# A nanobody at the active site of thioredoxin

The target is thioredoxin from Aphanomyces, a member of a family of small proteins that reduce disulfide bonds. The binder, a nanobody, is modelled against the active-site motif and two neighbouring loops.

Target sequence: MTVHEKAFESAADFKAEITKPEYNDKLIIVDFTATWCGPCQAIKPALHDLATAEAGVVFFAIDVDDSDGASGELGISAMPTFHAYKNGNKVGEVVGASIDKLKALVATHK

Starting nanobody: DVQLVESGGGLVNPGGSLRLSCAASGRTFSTYGMGWFRQAPGKEREFVVAIDKDGRTDDAVSLEGRFTISRDNAKNTVYLQINSLRPEDTAVYYCASLELRYEGGLLIYGRLHYWGQGTLVTVSS

Structure prediction before any mutation:
Amino acid sequence: MTVHEKAFESAADFKAEITKPEYNDKLIIVDFTATWCGPCQAIKPALHDLATAEAGVVFFAIDVDDSDGASGELGISAMPTFHAYKNGNKVGEVVGASIDKLKALVATHK
Amino acid sequence: DVQLVESGGGLVNPGGSLRLSCAASGRTFSTYGMGWFRQAPGKEREFVVAIDKDGRTDDAVSLEGRFTISRDNAKNTVYLQINSLRPEDTAVYYCASLELRYEGGLLIYGRLHYWGQGTLVTVSS
């Protein structure tokens, strides 16, 4: 499957989404990104390849300009930032466009 | 707090070169990262190149190194050198101020604060 583009008005709306039963026991990787962020755009092909390779892992992309309130409430101050969630809990993060660190994060928590 | 004014756009022949300038007014130019972006007709604005306060740069791989950013903190100015111009480089070019920090060998992007008004570059076909 691919990376799902999502937008949320608040952190509460984001938390409601990631706690839906369809995500039970699945790792969710969230890419907080921006169209004007060069490294954010540059990592997208590798992120898509990772999403294809890891069929059991759910991938979201959140544009911080489209989800300004939610991103701010979630403490996003640098792009790209990747969060890892499982069963509603944040289990890890990667700051910066490192596909190798992101692969390691996925391997640890999937 | 910062005003950004681009200049140097114009009509150029394919294969030519052009140097754009972005003059910053206001406070503390030397503490900000700066970037160049462009918007072609009918397309979204896209990243071209950025430079942090210490001179570290980041550029879009798809542009094949034809675009070089530099800064002159004494003049509060950033420059964009565009070489080997192609018709697809036709766009309005914008400079912007943004937070950049260098960490773990990567430039990390923070908030984008101000955009300039843009300068038009037209490459004849």

Numbering runs sequentially along each chain, without an antibody scheme. All structures are computed, and every change in binding is a model's prediction, not a measurement.

The site comprises the target's T35–P39, S77–M79 and V95–S98. The binder's framework residues F37 and F47 rest against the target's W36 and G38 respectively, and CDR3 supplies most other contacts. Each round mutates the running best, initially the starting nanobody.

## Around the target's active-site tryptophan

Round 1 changes Y to I at position 109. The binder's tyrosine lies against the target's W36, C37 and P39, and shares a backbone hydrogen bond with M79. Against the running best, the predicted advantage goes to the unmutated binder. The variant cannot be placed reliably. Isoleucine keeps the backbone groups but probably cannot cover the same surface as a flat ring.

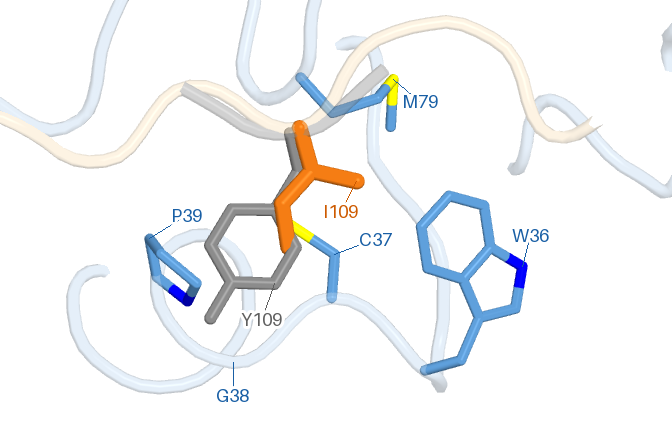
Y to I at position 109 beside the target's W36, C37, P39 and M79, with the old side chain gray, the new one orange and target residues blue. Dashes in these pictures mark polar contacts in a single prediction; only those that persist from model to model count as bonds in the text.

Round 2 changes L to G at position 98, where the leucine only grazes the target's W36. The model predicts impaired binding and finds no dependable pose. So light a contact hardly explains this; the leucine may also brace CDR3, which glycine would loosen.

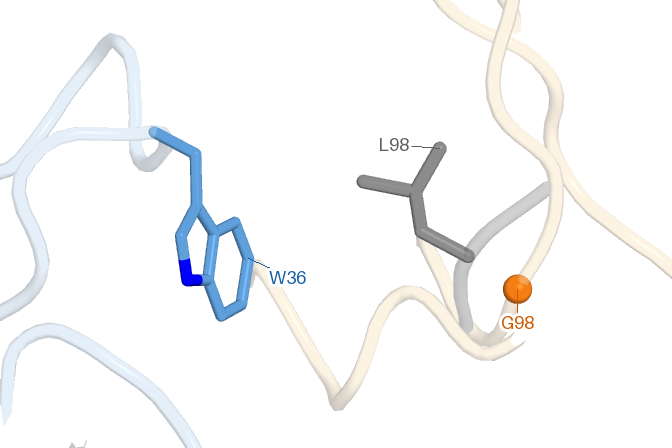
L to G at position 98 near the target's W36, overlaid on the earlier design's pose.

Round 3 changes L to I at position 112, another leucine, this one set firmly against the target's W36. With this mutation, the binder is expected to grip worse, and its placement becomes uncertain. The two side chains are isomers, so shape is the likely cause: isoleucine branches closer to the backbone.

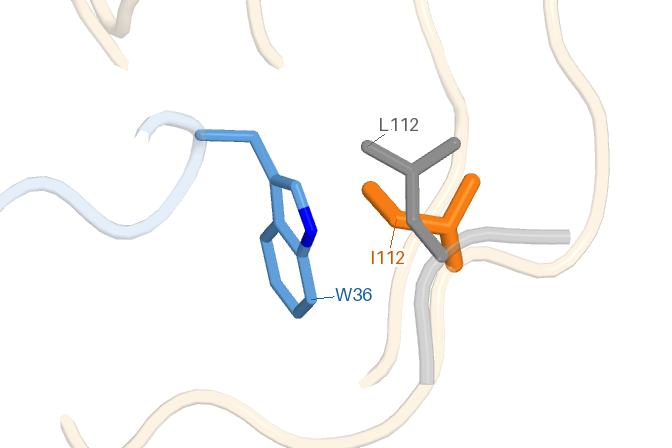
L to I at position 112 beside the target's W36.

## Along the target's S77–M79 loop

Round 4 changes G to K at position 110. The glycine brushes the target's W36, S77 and M79. The predicted advantage goes to the variant by a wide margin, and it becomes the running best. Lysine settles against the target's A78. No salt bridge appears, so its hydrocarbon stem may matter more than its charge.

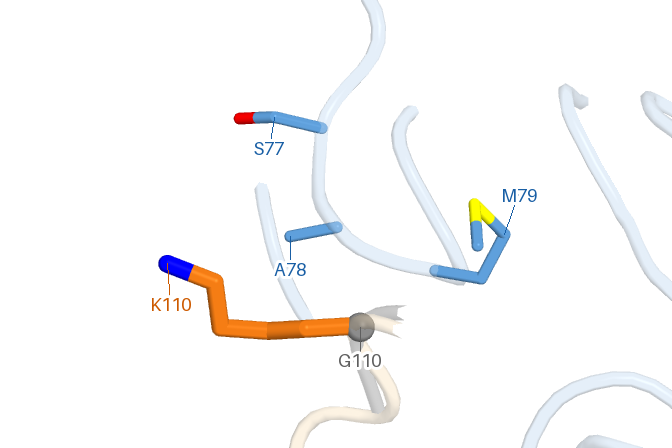
G to K at position 110 beside the target's S77, A78 and M79.

Round 5 changes T to I at position 31, K to Y at 110 and R to K at 111. The CDR1 threonine has no stable target contact, the lysine meets the target's A78, and the arginine skims W36. The model predicts improved binding, and all three mutations carry forward. The binder's Y110 covers both S77 and A78, while contacts at 31 and 111 are unchanged. Broader coverage could explain the gain, but no mutation is tested alone.

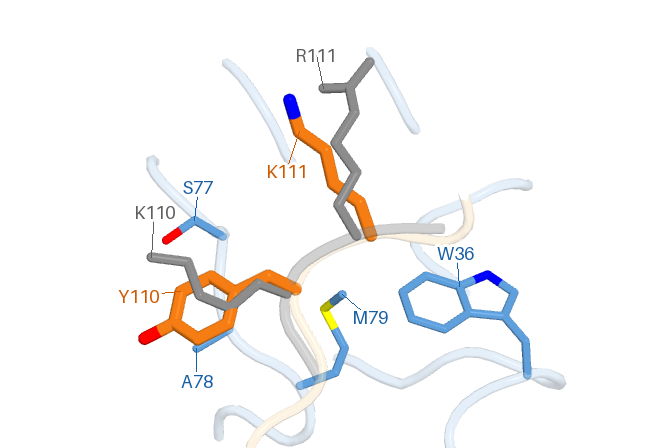
K to Y at position 110 and R to K at 111, with the target's W36, S77, A78 and M79.

Round 6 changes Y to W at position 110, replacing the ring that lies on the target's S77 and A78. This binder is predicted to grip far worse, with no trustworthy pose. A position that accepts lysine and tyrosine may lack room for tryptophan's wider double ring.

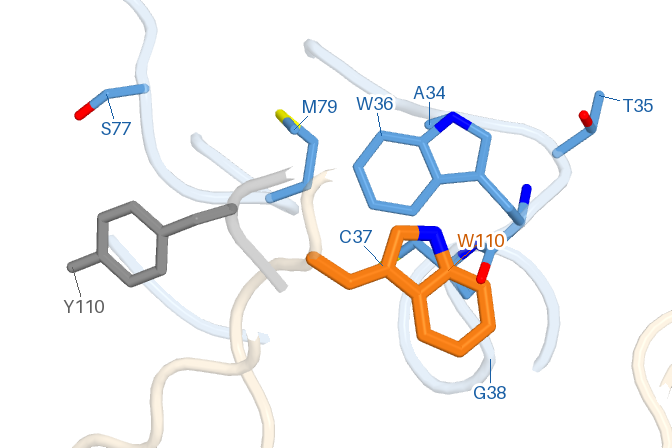
Y to W at position 110 near the target's W36, S77 and M79, overlaid on the earlier design's pose.

Round 7 changes D to I at position 58 in CDR2, I to V at 108 and Y to D at 109. The original residues meet the target's P39, its A78 and its W36–P39 patch, respectively. The prediction strongly favors the running best, and the variant's position is unresolved. Putting a carboxylate against a nonpolar patch is a plausible cause, though the other mutations may contribute.

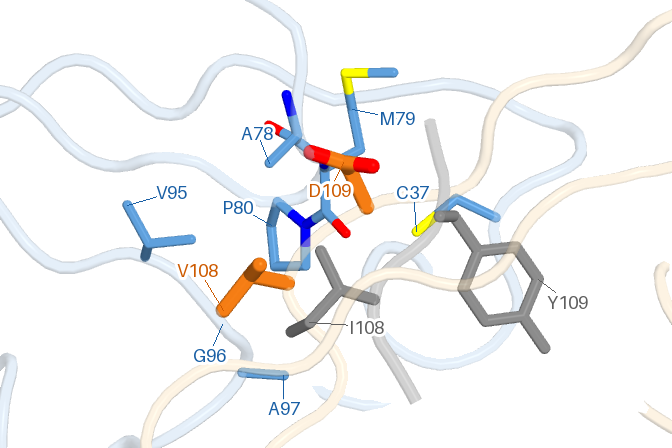
Y to D at position 109 and I to V at 108 near the target's C37, A78, M79 and V95, overlaid on the earlier design's pose.

Round 8 changes I to Y at position 108, where isoleucine sits against the target's A78. Modelled binding is impaired. The tyrosine keeps A78 and reaches V95 and G96, but the binder's L106 loses its own contact with G96. The larger ring seems to gain surface by displacing a neighbour.

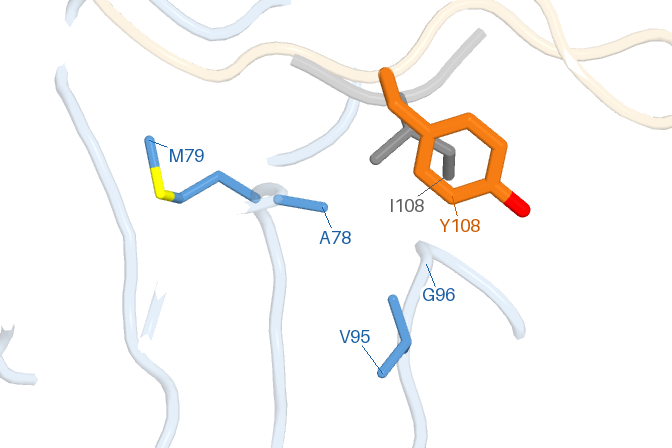
I to Y at position 108 among the target's A78, M79, V95 and G96.

## Position 112 and the indole ring

Round 9 changes L to V at position 112, again at the contact with the target's W36. The predicted grip is much poorer, and no pose is convincing. Valine branches early like isoleucine and is also shorter, so it may fail to reach the indole ring.

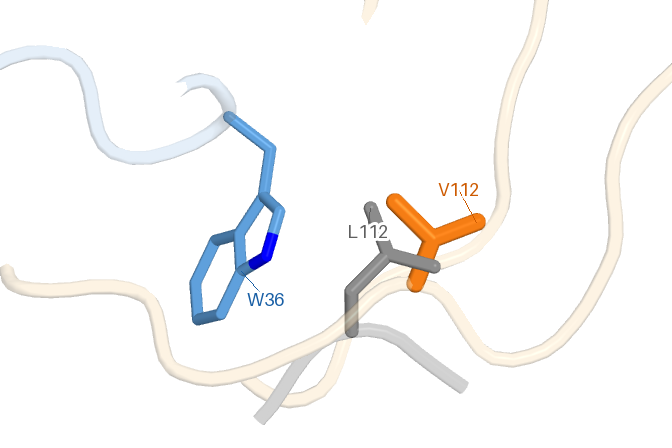
L to V at position 112 beside the target's W36.

Round 10 changes L to F at position 112, replacing the same partner of W36. In the computed comparison, the running best has the advantage. Phenylalanine still lies against the target's tryptophan, so the contacts do not explain the loss; its rigid ring may simply fit less closely.

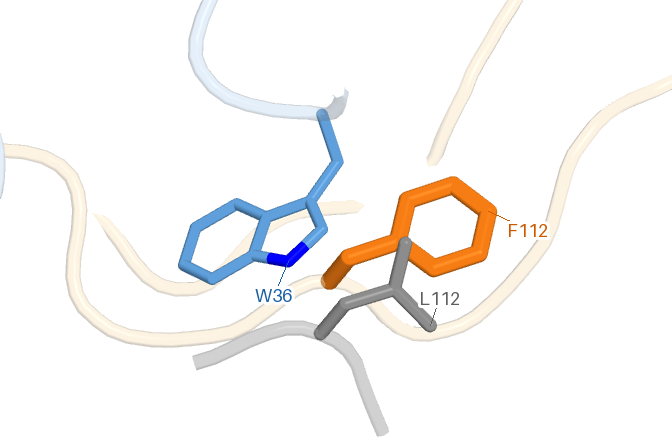
L to F at position 112 beside the target's W36.

## Across CDR3

Round 11 changes L to V at position 98, L to G at 107 and Y to R at 109. The leucines lightly touch the target's W36 and P39 respectively, and the tyrosine spans both. The model predicts severely impaired binding and cannot place the variant securely. Lost nonpolar surface and an added charge are both possible causes.

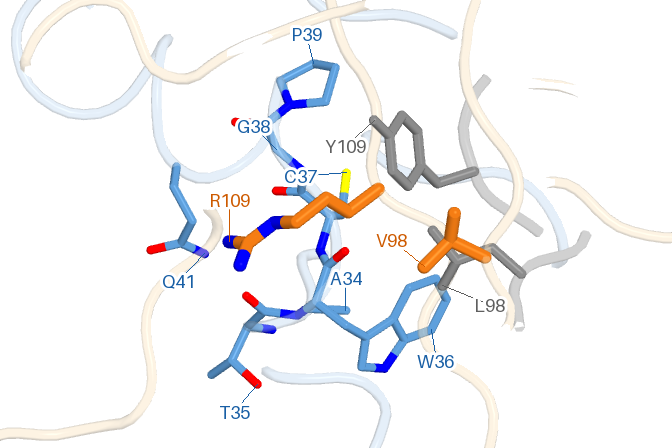
Y to R at position 109 and L to V at 98 near the target's W36, C37 and P39, overlaid on the earlier design's pose.

Round 12 changes L to V at position 106, L to G at 107 and Y to D at 110. In order, these residues rest on the target's G96, graze P39, and cover S77 and A78. This binder is expected to grip far worse, and its pose is uncertain. All three side chains shrink, probably thinning the interface, although their effects cannot be separated.

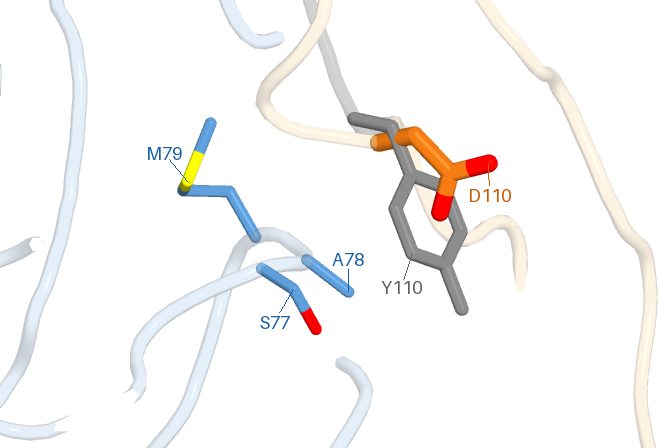
Y to D at position 110 beside the target's S77, A78 and M79.

Round 13 changes L to W at position 107, where leucine only just reaches the target's P39. The predicted advantage goes to the variant, which becomes the running best. Tryptophan lies properly against P39, and aromatic faces often pair well with proline rings. The binder's I108 also gains the target's V95 while Y110 loses S77, suggesting a small shift of the loop.

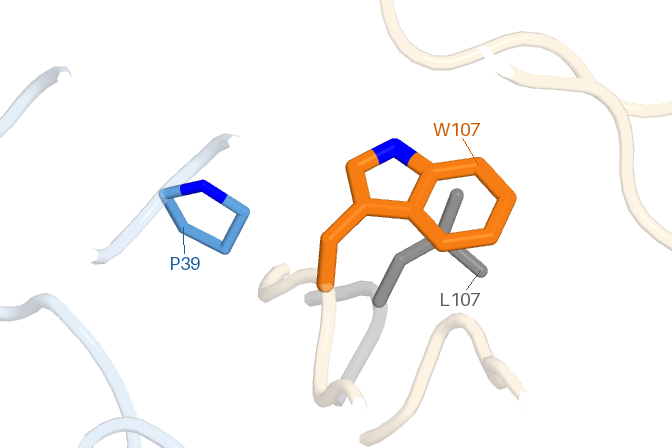
L to W at position 107 beside the target's P39.

Round 14 changes L to D at position 106, Y to L at 110 and L to K at 112. These contact the target's G96, A78 and W36, respectively. Modelled binding is greatly impaired. The binder's L110 and K112 keep their partners, but D106 has no steady contact. Replacing two leucines with charged residues may be costly, though neither mutation is isolated.

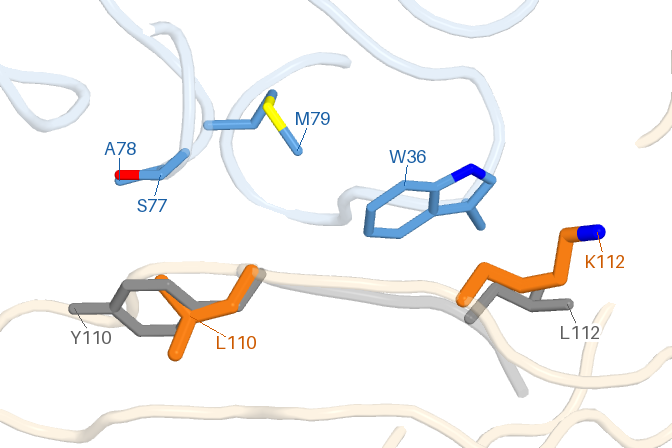
Y to L at position 110 and L to K at 112, with the target's W36, S77, A78 and M79.

Round 15 changes L to M at position 98, Y to W at 109 and K to V at 111. All three touch the target's W36, but only the tyrosine does so substantially. The predicted grip is far weaker, without a reliable pose. If position 109 is responsible, an aromatic ring alone is not enough there.

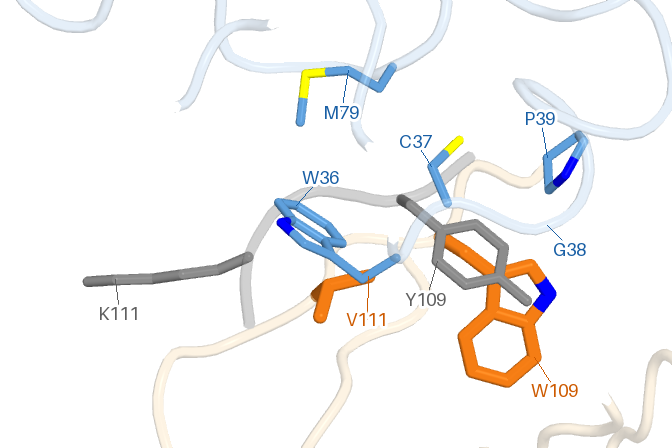
Y to W at position 109 and K to V at 111 near the target's W36, C37, P39 and M79, overlaid on the earlier design's pose.

Round 16 changes Y to R at position 109, where tyrosine still covers the target's W36, C37 and P39 and bonds to the M79 backbone. The running best has a large predicted advantage, and the variant finds no settled placement. This mutation suffices for a heavy loss, probably because a flexible, charged side chain suits the nonpolar patch poorly.

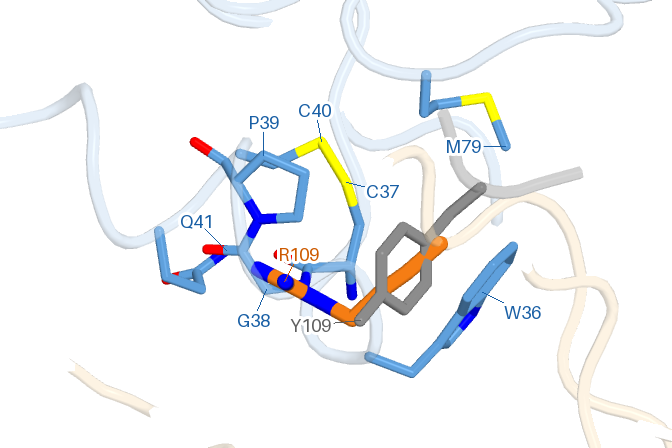
Y to R at position 109 near the target's W36, C37, P39 and M79, overlaid on the earlier design's pose.

## What the target asks of a binder

The best design comes from round 13 and carries I31, W107, Y110 and K111. Its interface is modelled with confidence, and it is predicted to bind far better than the start.

Final nanobody: DVQLVESGGGLVNPGGSLRLSCAASGRTFSIYGMGWFRQAPGKEREFVVAIDKDGRTDDAVSLEGRFTISRDNAKNTVYLQINSLRPEDTAVYYCASLELRYEGGLWIYYKLHYWGQGTLVTVSS

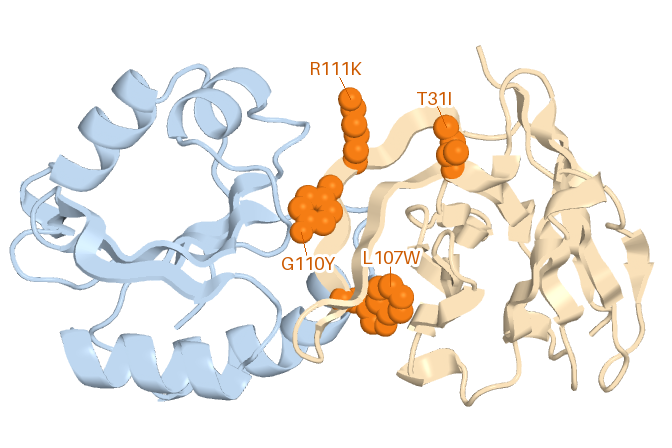
The final complex, with the target pale blue, the binder pale orange and side chains that differ from the start as orange spheres.

The predictions favor a closely fitted, largely nonpolar CDR3. The binder's Y109 is central, covering the target's W36, C37 and P39 and bonding to the M79 backbone; every variant replacing it loses ground. Against W36, position 112 prefers leucine to isoleucine, valine or phenylalanine, and L98 is better kept than reduced to glycine. The framework's F37 and F47 also contribute contacts but are untested.

Gains are predicted where a light contact becomes a full one: tryptophan at 107 against the target's P39, and lysine or tyrosine at 110 against A78. The predictions also favor keeping I108 on A78 and V95, leaving L106 room at G96. They argue against excess bulk at 108 and 110, early branching at 112 and charge at 109.